Designing a minibinder against a Shewanella zinc finger protein

How can a small helical protein grip a surface where greasy side chains lie among acidic, basic and polar ones? That is the problem posed by this site on a TraR/DksA C4-type zinc finger protein from Shewanella, which spans both helices and loops. Every structure and every effect on binding described here comes from computer prediction, not experiment.

The target sequence: MNNNSVRQVLSEVEADLRADLERQQISQLGSLASSATISELIEMLTQLKRCDDSLFIQLTKLDAAYCQLDIGMYGLCADCESEIESHRLQQDPLEQRCAACSAEFYHQHRQELRLTH

The starting binder, 82 residues long: LKELVEELLRKFRKGKFDRSFFRLLMKIARKLEDKASENPEKAEIFAKAILKIRKLMRKFAKGEFNEEDAEELIELLKFLLQ

Here is the predicted structure of the unmutated complex.
Amino acid sequence: MNNNSVRQVLSEVEADLRADLERQQISQLGSLASSATISELIEMLTQLKRCDDSLFIQLTKLDAAYCQLDIGMYGLCADCESEIESHRLQQDPLEQRCAACSAEFYHQHRQELRLTH
Amino acid sequence: LKELVEELLRKFRKGKFDRSFFRLLMKIARKLEDKASENPEKAEIFAKAILKIRKLMRKFAKGEFNEEDAEELIELLKFLLQ
């Protein structure tokens, strides 16, 4: 998939996320939600203490994907230097980890939970 | 995180703004995203750092990079390491 096709896929994800944001009717965003950049939306949700919200997480991942595309690094695993598998990117264009690093992240997260008990 | 920030500083001092520099910025941002999600009470400062990283990357891609933007990021990252 070339960069123009990836950018179109990301814009479709952006439109879906903006529609979800409007559907949730977060009142403090008001009329600014339709005109705000992705970075501005992330900042607004941070100020509203919504950083564990799935929309916040997805907006943050979308912002990362746009940046990666702009610098020619879209599709590279953030943890290792391997390319992310094509089927993972087809399922989630915002995917940041290859299968191996995703599995390692999940394993590490489970270990941290046990250590905190 | 501390190790990643130290490596970033070394690359910045050498003026090496290549693919490895931006890959390191992405790793740092990824770690900060994890921290923001895990610590909602502290999430604002982590999110500010993430947004500054992405702003820096976008400015560099446009040829608009300047030392002031990098210095602001470095100061914020040093604060986060306290």
């Amino acid at each position: 998939m070339n960069n123009n096709s990836v950018r179109q896929v990301l814009s479709e994800v952006e439109a879906d996320l903006r529609a979800d944001l409007e559907r949730q009717q977060i009142s403090q965003l008001g009329s600014l939600a339709s005109s705000a950049t992705i970075s501005e939306l992330i900042e607004m949700l941070t100020q509203l203490k919504r950083c564990d919200d799935s929309l916040f997480i997805q907006l943050t991942k979308l912002d990362a994907a746009y940046c990666q595309l702009d610098i020619g690094m879209y599709g590279l695993c953030a943890d290792c230097e391997s390319e992310i598998e094509s089927h993972r990117l087809q399922q989630d264009p915002l995917e940041q980890r290859c299968a191996a690093c995703s599995a390692e992240f999940y394993h590490q997260h489970r270990q941290e939970l046990r250590l905190t008990h | 995180l501390k190790e990643l920030v130290e490596e970033l500083l070394r690359k910045f001092r050498k003026g090496k703004f290549d693919r490895s520099f931006f890959r390191l910025l992405m790793k740092i941002a990824r770690k900060l995203e994890d921290k923001a999600s895990e610590n909602p009470e502290k999430a604002e400062i982590f999110a500010k750092a993430i947004l500054k990283i992405r702003k820096l990357m976008r400015k560099f891609a446009k040829g608009e990079f300047n030392e002031e933007d990098a210095e602001e990021l470095i100061e914020l990252l040093k604060f986060l390491l306290q």

The binder meets the target mainly through its second and third helices. All swaps are made in the binder, and each mutant is built from and compared with the incumbent, the best design so far.

1. What happens with valine in place of Ala43, isoleucine in place of Glu44 and glutamate in place of Arg54? On the target, Ala43 touches Cys51, Glu44 pairs with Lys49, and Arg54 pairs with Asp63. Predicted affinity hardly moves. Val43 adds target Phe56, but both salt bridges go and Glu54 puts like charge beside target Asp63. Gains and losses may cancel.

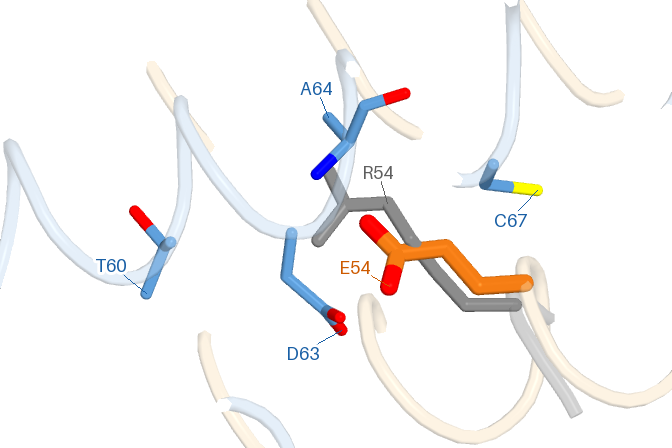
Glutamate in place of Arg54 near target Asp63 and Ala64, with the old side chain gray, the new one orange and target residues blue. Dashes in these pictures mark polar contacts in a single prediction; the text follows the consensus of the predictions, so the two can differ.

2. What about glutamine in place of Arg19, tyrosine in place of Arg23 and serine in place of Leu51? Both arginines rest on target Met73, and Leu51 covers target Ser39, Ile42 and Glu43. The modelled interaction is about as strong as before. Gln19 only grazes the target, while Tyr23 keeps its neighbours and Ser51 hydrogen-bonds to target Glu43, perhaps making up for lost packing.

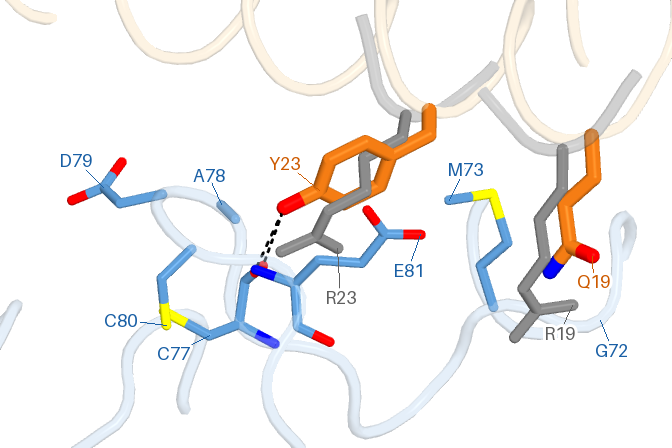
Tyrosine in place of Arg23 and glutamine in place of Arg19, near target Met73 and Glu81.

3. How does the binder fare with tyrosine in place of Phe22 and leucine in place of Arg23? Phe22 brushes target Met73, and Arg23 hydrogen-bonds to the backbone of target Cys77. It is an equally good predicted binder. Both new side chains pack against target Met73, and the hydrogen bond goes, suggesting that it is dispensable.

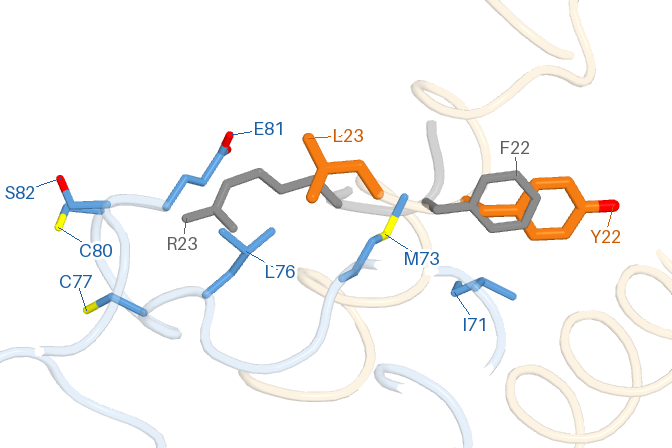
Leucine in place of Arg23 and tyrosine in place of Phe22, near target Met73 and Cys77.

4. What does tyrosine in place of Met57 do? This helix 3 methionine lies against target Cys67 and Ile71. Predicted affinity is lower. Tyrosine reaches the same residues, but binder Met26 loses target Met73 and binder Arg58 loses target Cys67. A rigid ring probably fits less well than a flexible chain, disturbing nearby packing.

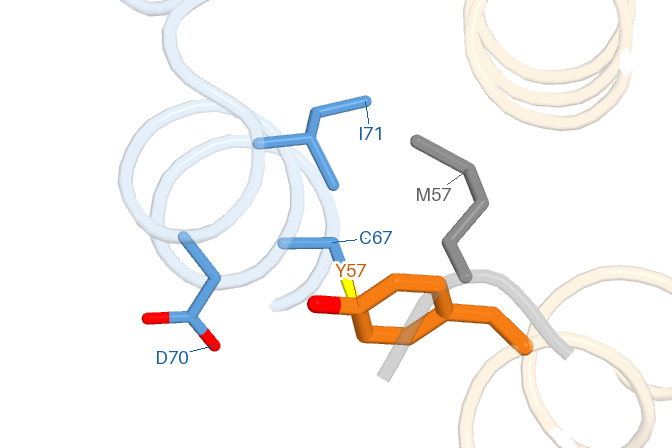
Tyrosine in place of Met57, near target Cys67 and Ile71.

5. What follows from methionine in place of Arg19, aspartate in place of Glu33 and glutamine in place of Ser37? Arg19 touches target Met73, Glu33 touches target Thr60, and Ser37 is barely in contact. Predicted affinity stays level. Met19 keeps its partner, while Asp33 and Gln37 find none. A new salt bridge from binder Lys27 to target Glu81 may compensate.

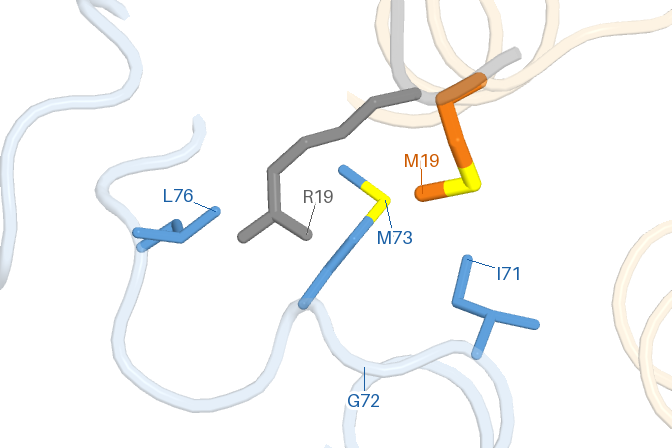
Methionine in place of Arg19, near target Met73.

6. What is the effect of valine in place of Arg30? This helix 2 arginine hydrogen-bonds to target Gln96 but sits close to the positive target Arg97. The modelled interaction gets stronger, and the mutant becomes the incumbent. Val30 packs on target Ala78 and Gln96, while binder Glu33 takes over the hydrogen bond. The likely gain is that compact nonpolar packing replaces charge repulsion.

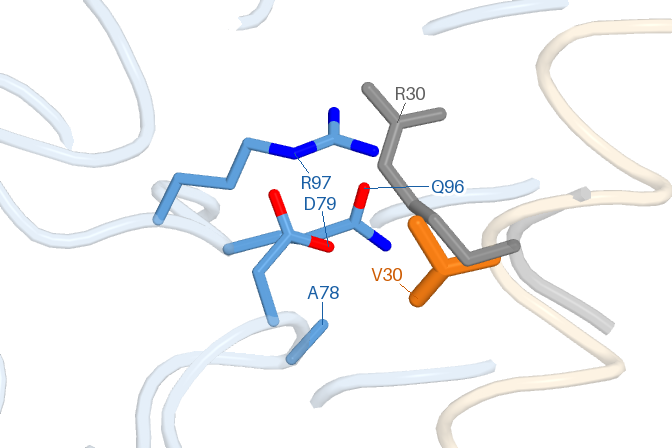
Valine in place of Arg30, near target Ala78, Gln96 and Arg97.

7. And tyrosine in place of Met26? The methionine lies among target Gln68, Met73 and Ala78. Predicted affinity is essentially unchanged, so the swap is not kept. The ring holds target Gln68 and Ala78 but gives up Met73, apparently an even trade.

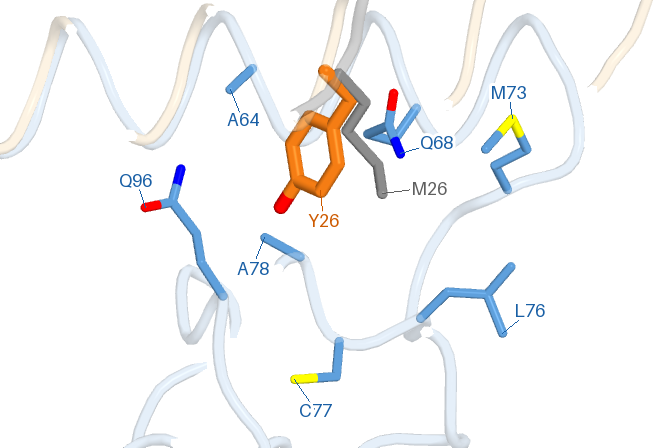
Tyrosine in place of Met26, near target Gln68, Met73 and Ala78.

8. What comes of methionine in place of Pro40 and histidine in place of Arg54? The loop proline touches target Asp52; the arginine pairs with target Asp63 and hydrogen-bonds to the Thr60 backbone. This mutant is a better predicted binder and takes over as incumbent. Met40 extends to target Cys51. His54 hydrogen-bonds to target Asp63 and still packs on Ala64 and Cys67. Wider loop packing or a more compact partner for the aspartate could explain the gain.

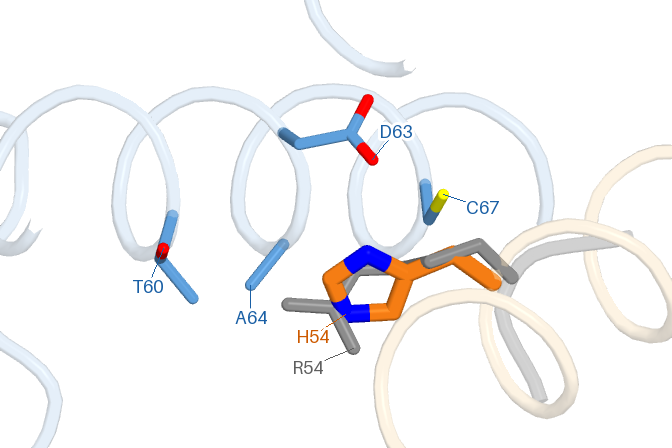
Histidine in place of Arg54, near target Asp63, Ala64 and Cys67.

9. How about methionine in place of Arg23, proline in place of Ser37 and proline in place of Glu44? Arg23 now pairs with target Glu81, Ser37 has no lasting contact, and Glu44 pairs with target Lys49. Predicted affinity is higher, and all three swaps carry forward. Met23 packs on target Met73 and Glu81, Pro37 on target Asp52 and Ile57, and Pro44 on target Thr46. The salt bridges evidently can be spared. The prolines may also stiffen the turn between the helices, though no swap can be credited alone.

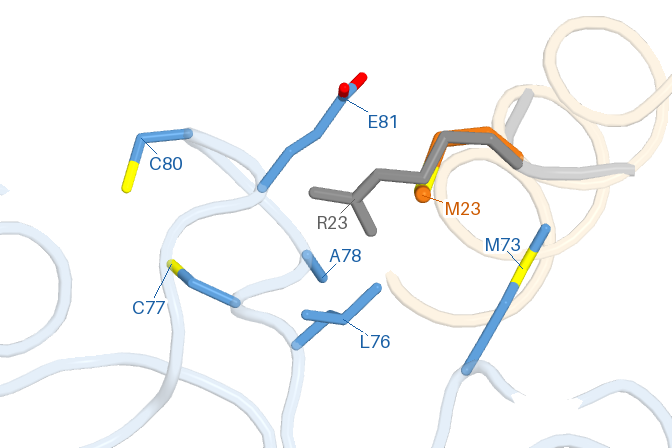
Methionine in place of Arg23, near target Met73 and Glu81.

10. What changes with glutamine in place of Glu38 and phenylalanine in place of Arg58? Glu38 skims target His109, while Arg58 pairs with target Asp63 and touches Cys67. The modelled interaction gets neither stronger nor weaker. Gln38 stays peripheral, and Phe58 lies on target Tyr66, Cys67 and Asp70, so ring packing may stand in for the salt bridge.

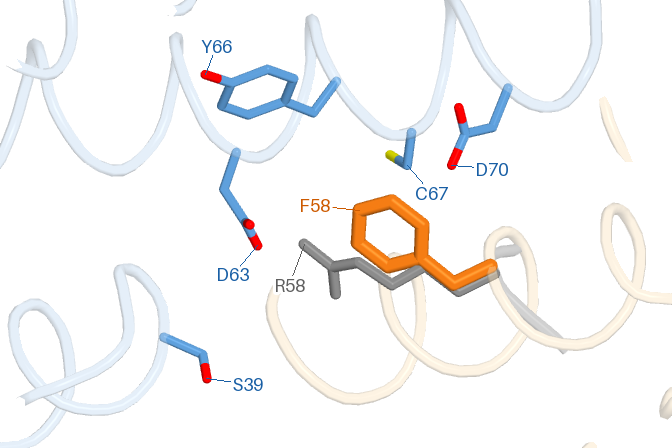
Phenylalanine in place of Arg58, near target Asp63, Tyr66 and Cys67.

11. What results from lysine in place of Leu51, isoleucine in place of Met57 and tyrosine in place of Arg58? On the target, Leu51 covers Ser39, Ile42 and Glu43, Met57 spans Cys67, Gln68 and Ile71, and Arg58 pairs with Asp63. The mutant is a far poorer predicted binder. Lys51 trades its packing for a salt bridge to target Glu43, Ile57 misses target Gln68, and Tyr58 loses the ion pair. Helix 2 sheds contacts too. Since serine at 51 and phenylalanine at 58 are tolerated in other mutants, suspicion falls on the lysine's charge or the isoleucine's branched shape, without proof of either.

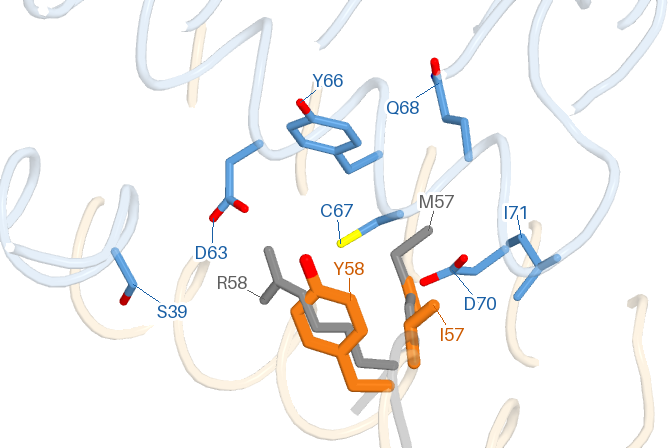
Tyrosine in place of Arg58 and isoleucine in place of Met57, near target Cys67, Asp70 and Ile71.

12. What about serine in place of Asp34 and leucine in place of Glu38? Asp34 pairs with target Arg97 and touches Phe105, and Glu38 only just reaches target His109. Predicted affinity holds steady. Ser34 keeps target Phe105 without the salt bridge, and Leu38 makes no lasting contact. These charges seem to contribute little.

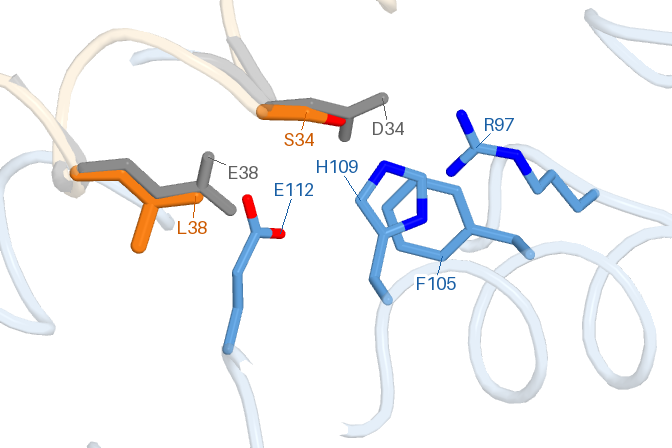
Serine in place of Asp34 and leucine in place of Glu38, near target Arg97, Phe105 and His109.

13. What happens with threonine in place of Arg19, serine in place of Met23 and tyrosine in place of Ala47? The first two rest on target Met73, and Ala47 on target Thr46. The modelled interaction gets weaker. Thr19 leaves the target, Ser23 hydrogen-bonds to target Glu81, and Tyr47 reaches target Cys51, Phe56 and Thr60. Binder Met26 and Lys27 both lose target Ala78. The short side chains may cover too little, or the bulky ring may shift the binder.

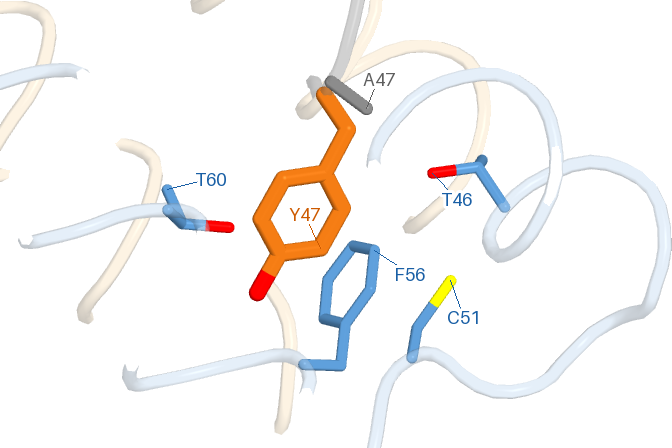
Tyrosine in place of Ala47, near target Thr46, Cys51, Phe56 and Thr60.

14. What is the effect of isoleucine in place of Leu24, glutamine in place of Glu33 and arginine in place of His54? Leu24 is away from the interface, Glu33 meets target Thr60 and Gln96, and His54 hydrogen-bonds to target Asp63. Predicted affinity is much lower. Ile24 stays clear of the target, Gln33 keeps the same partners, and Arg54 regains its salt bridge, while binder Val30 and Met57 each lose some packing. These contacts hardly explain so large a drop. With mutant 8, it hints that histidine suits position 54 better, though the other swaps may contribute.

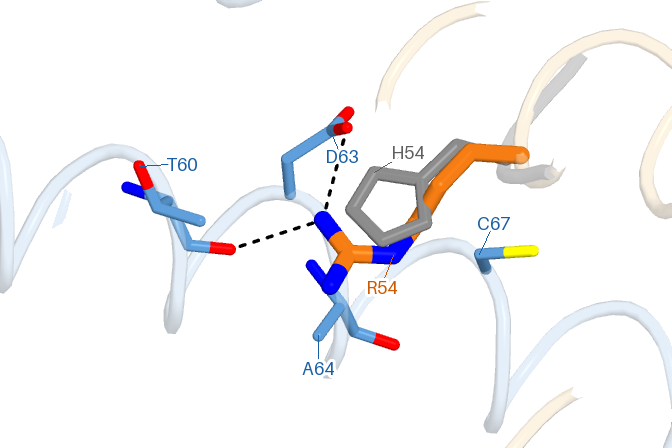
Arginine in place of His54, near target Thr60 and Asp63.

15. How does the binder do with phenylalanine in place of Met26, serine in place of Ala36 and leucine in place of Pro37? On the target, Met26 touches Gln68, Met73 and Ala78, Ala36 grazes Cys51 and Phe56, and Pro37 meets Asp52 and Ile57. It is a comparable predicted binder. Phe26 exchanges target Met73 for Gln96, Ser36 loses contact, and Leu37 retains target Ile57. Again, a ring at 26 looks acceptable.

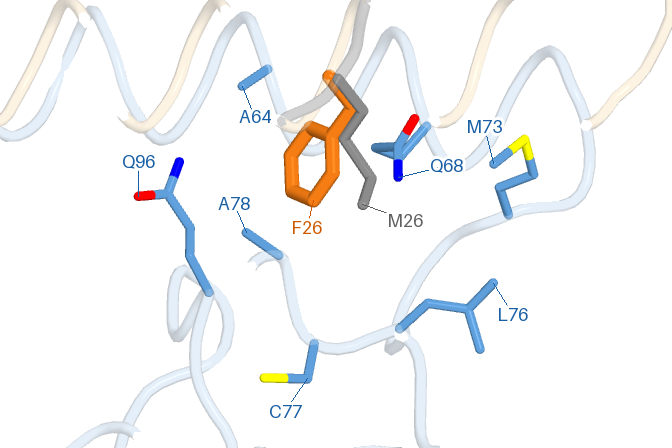
Phenylalanine in place of Met26, near target Gln68, Ala78 and Gln96.

16. What comes of tyrosine in place of Met26, valine in place of Ala36 and tryptophan in place of Phe60? Met26 has the same partners as before, while Ala36 and Phe60 barely reach target Cys51 and Ile71, respectively. Predicted affinity is higher, making this the incumbent. Tyr26 sits on target Gln68 and Ala78, Val36 packs on target Cys51, and Trp60 on target Ile71. Tyrosine alone makes no difference in mutant 7, so the gain probably comes from larger nonpolar side chains closing gaps at 36, 60 or both.

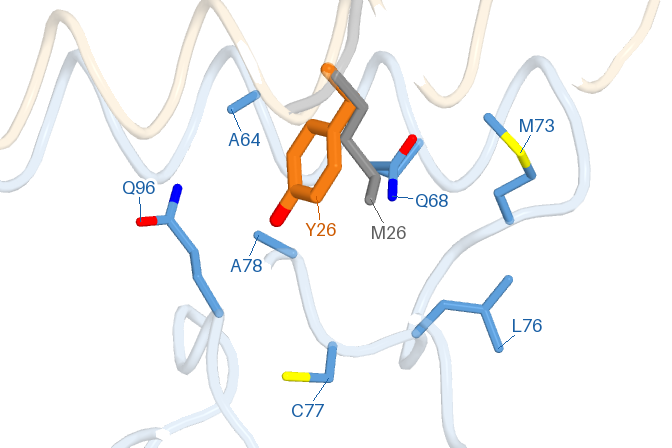
Tyrosine in place of Met26, near target Gln68 and Ala78.

17. What does phenylalanine in place of Glu33 do? The glutamate touches target Thr60, pairs with Lys61 and hydrogen-bonds to Gln96. The modelled interaction is much the same, and the incumbent stays. Phe33 packs on target Ile57, Thr60 and Lys61, which plausibly offsets the lost polar bonds.

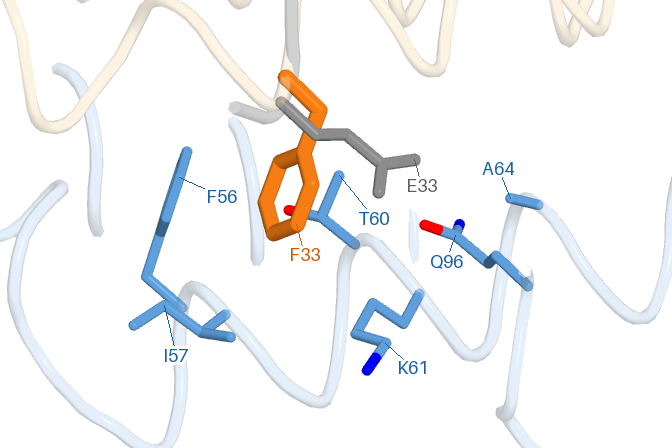
Phenylalanine in place of Glu33, near target Ile57, Thr60 and Lys61.

The best design is mutant 16, a far better predicted binder than the start, with a confidently modelled interface. It carries Met23, Tyr26, Val30, Val36, Pro37, Met40, Pro44, His54 and Trp60.

Its sequence: LKELVEELLRKFRKGKFDRSFFMLLYKIAVKLEDKVPENMEKAPIFAKAILKIHKLMRKWAKGEFNEEDAEELIELLKFLLQ

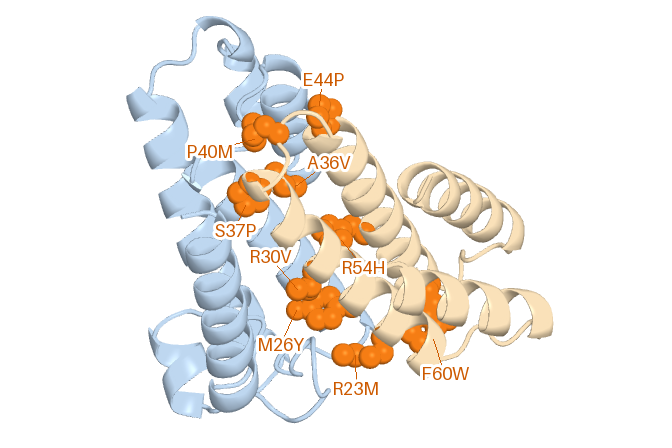
The final complex, with the target pale blue, the binder pale orange and side chains that differ from the start as orange spheres.

What, then, does this target want? The predictions favor close, mostly uncharged packing. On binder helix 2, the clearest preference is valine over arginine at 30, against target Ala78 and Gln96 and near Arg97. Methionine at 23 covers target Met73, and position 26 accepts methionine or a ring. Around the turn, Val36 and Met40 meet target Cys51, and prolines fit at 37 and 44. On helix 3, the predictions favor histidine at 54 facing target Asp63, flexible methionine at 57 against target Cys67 and Ile71, and tryptophan at 60 beside Ile71. Apart from those at 30 and 57, these preferences rest on combined swaps.

Salt bridges from binder positions 23, 33, 34, 44 and 58 appear replaceable. The predictions argue against arginine at 30 and tyrosine at 57 and, less certainly, against arginine at 54, lysine at 51, isoleucine at 57, a bulky ring at 47 and short side chains at both 19 and 23.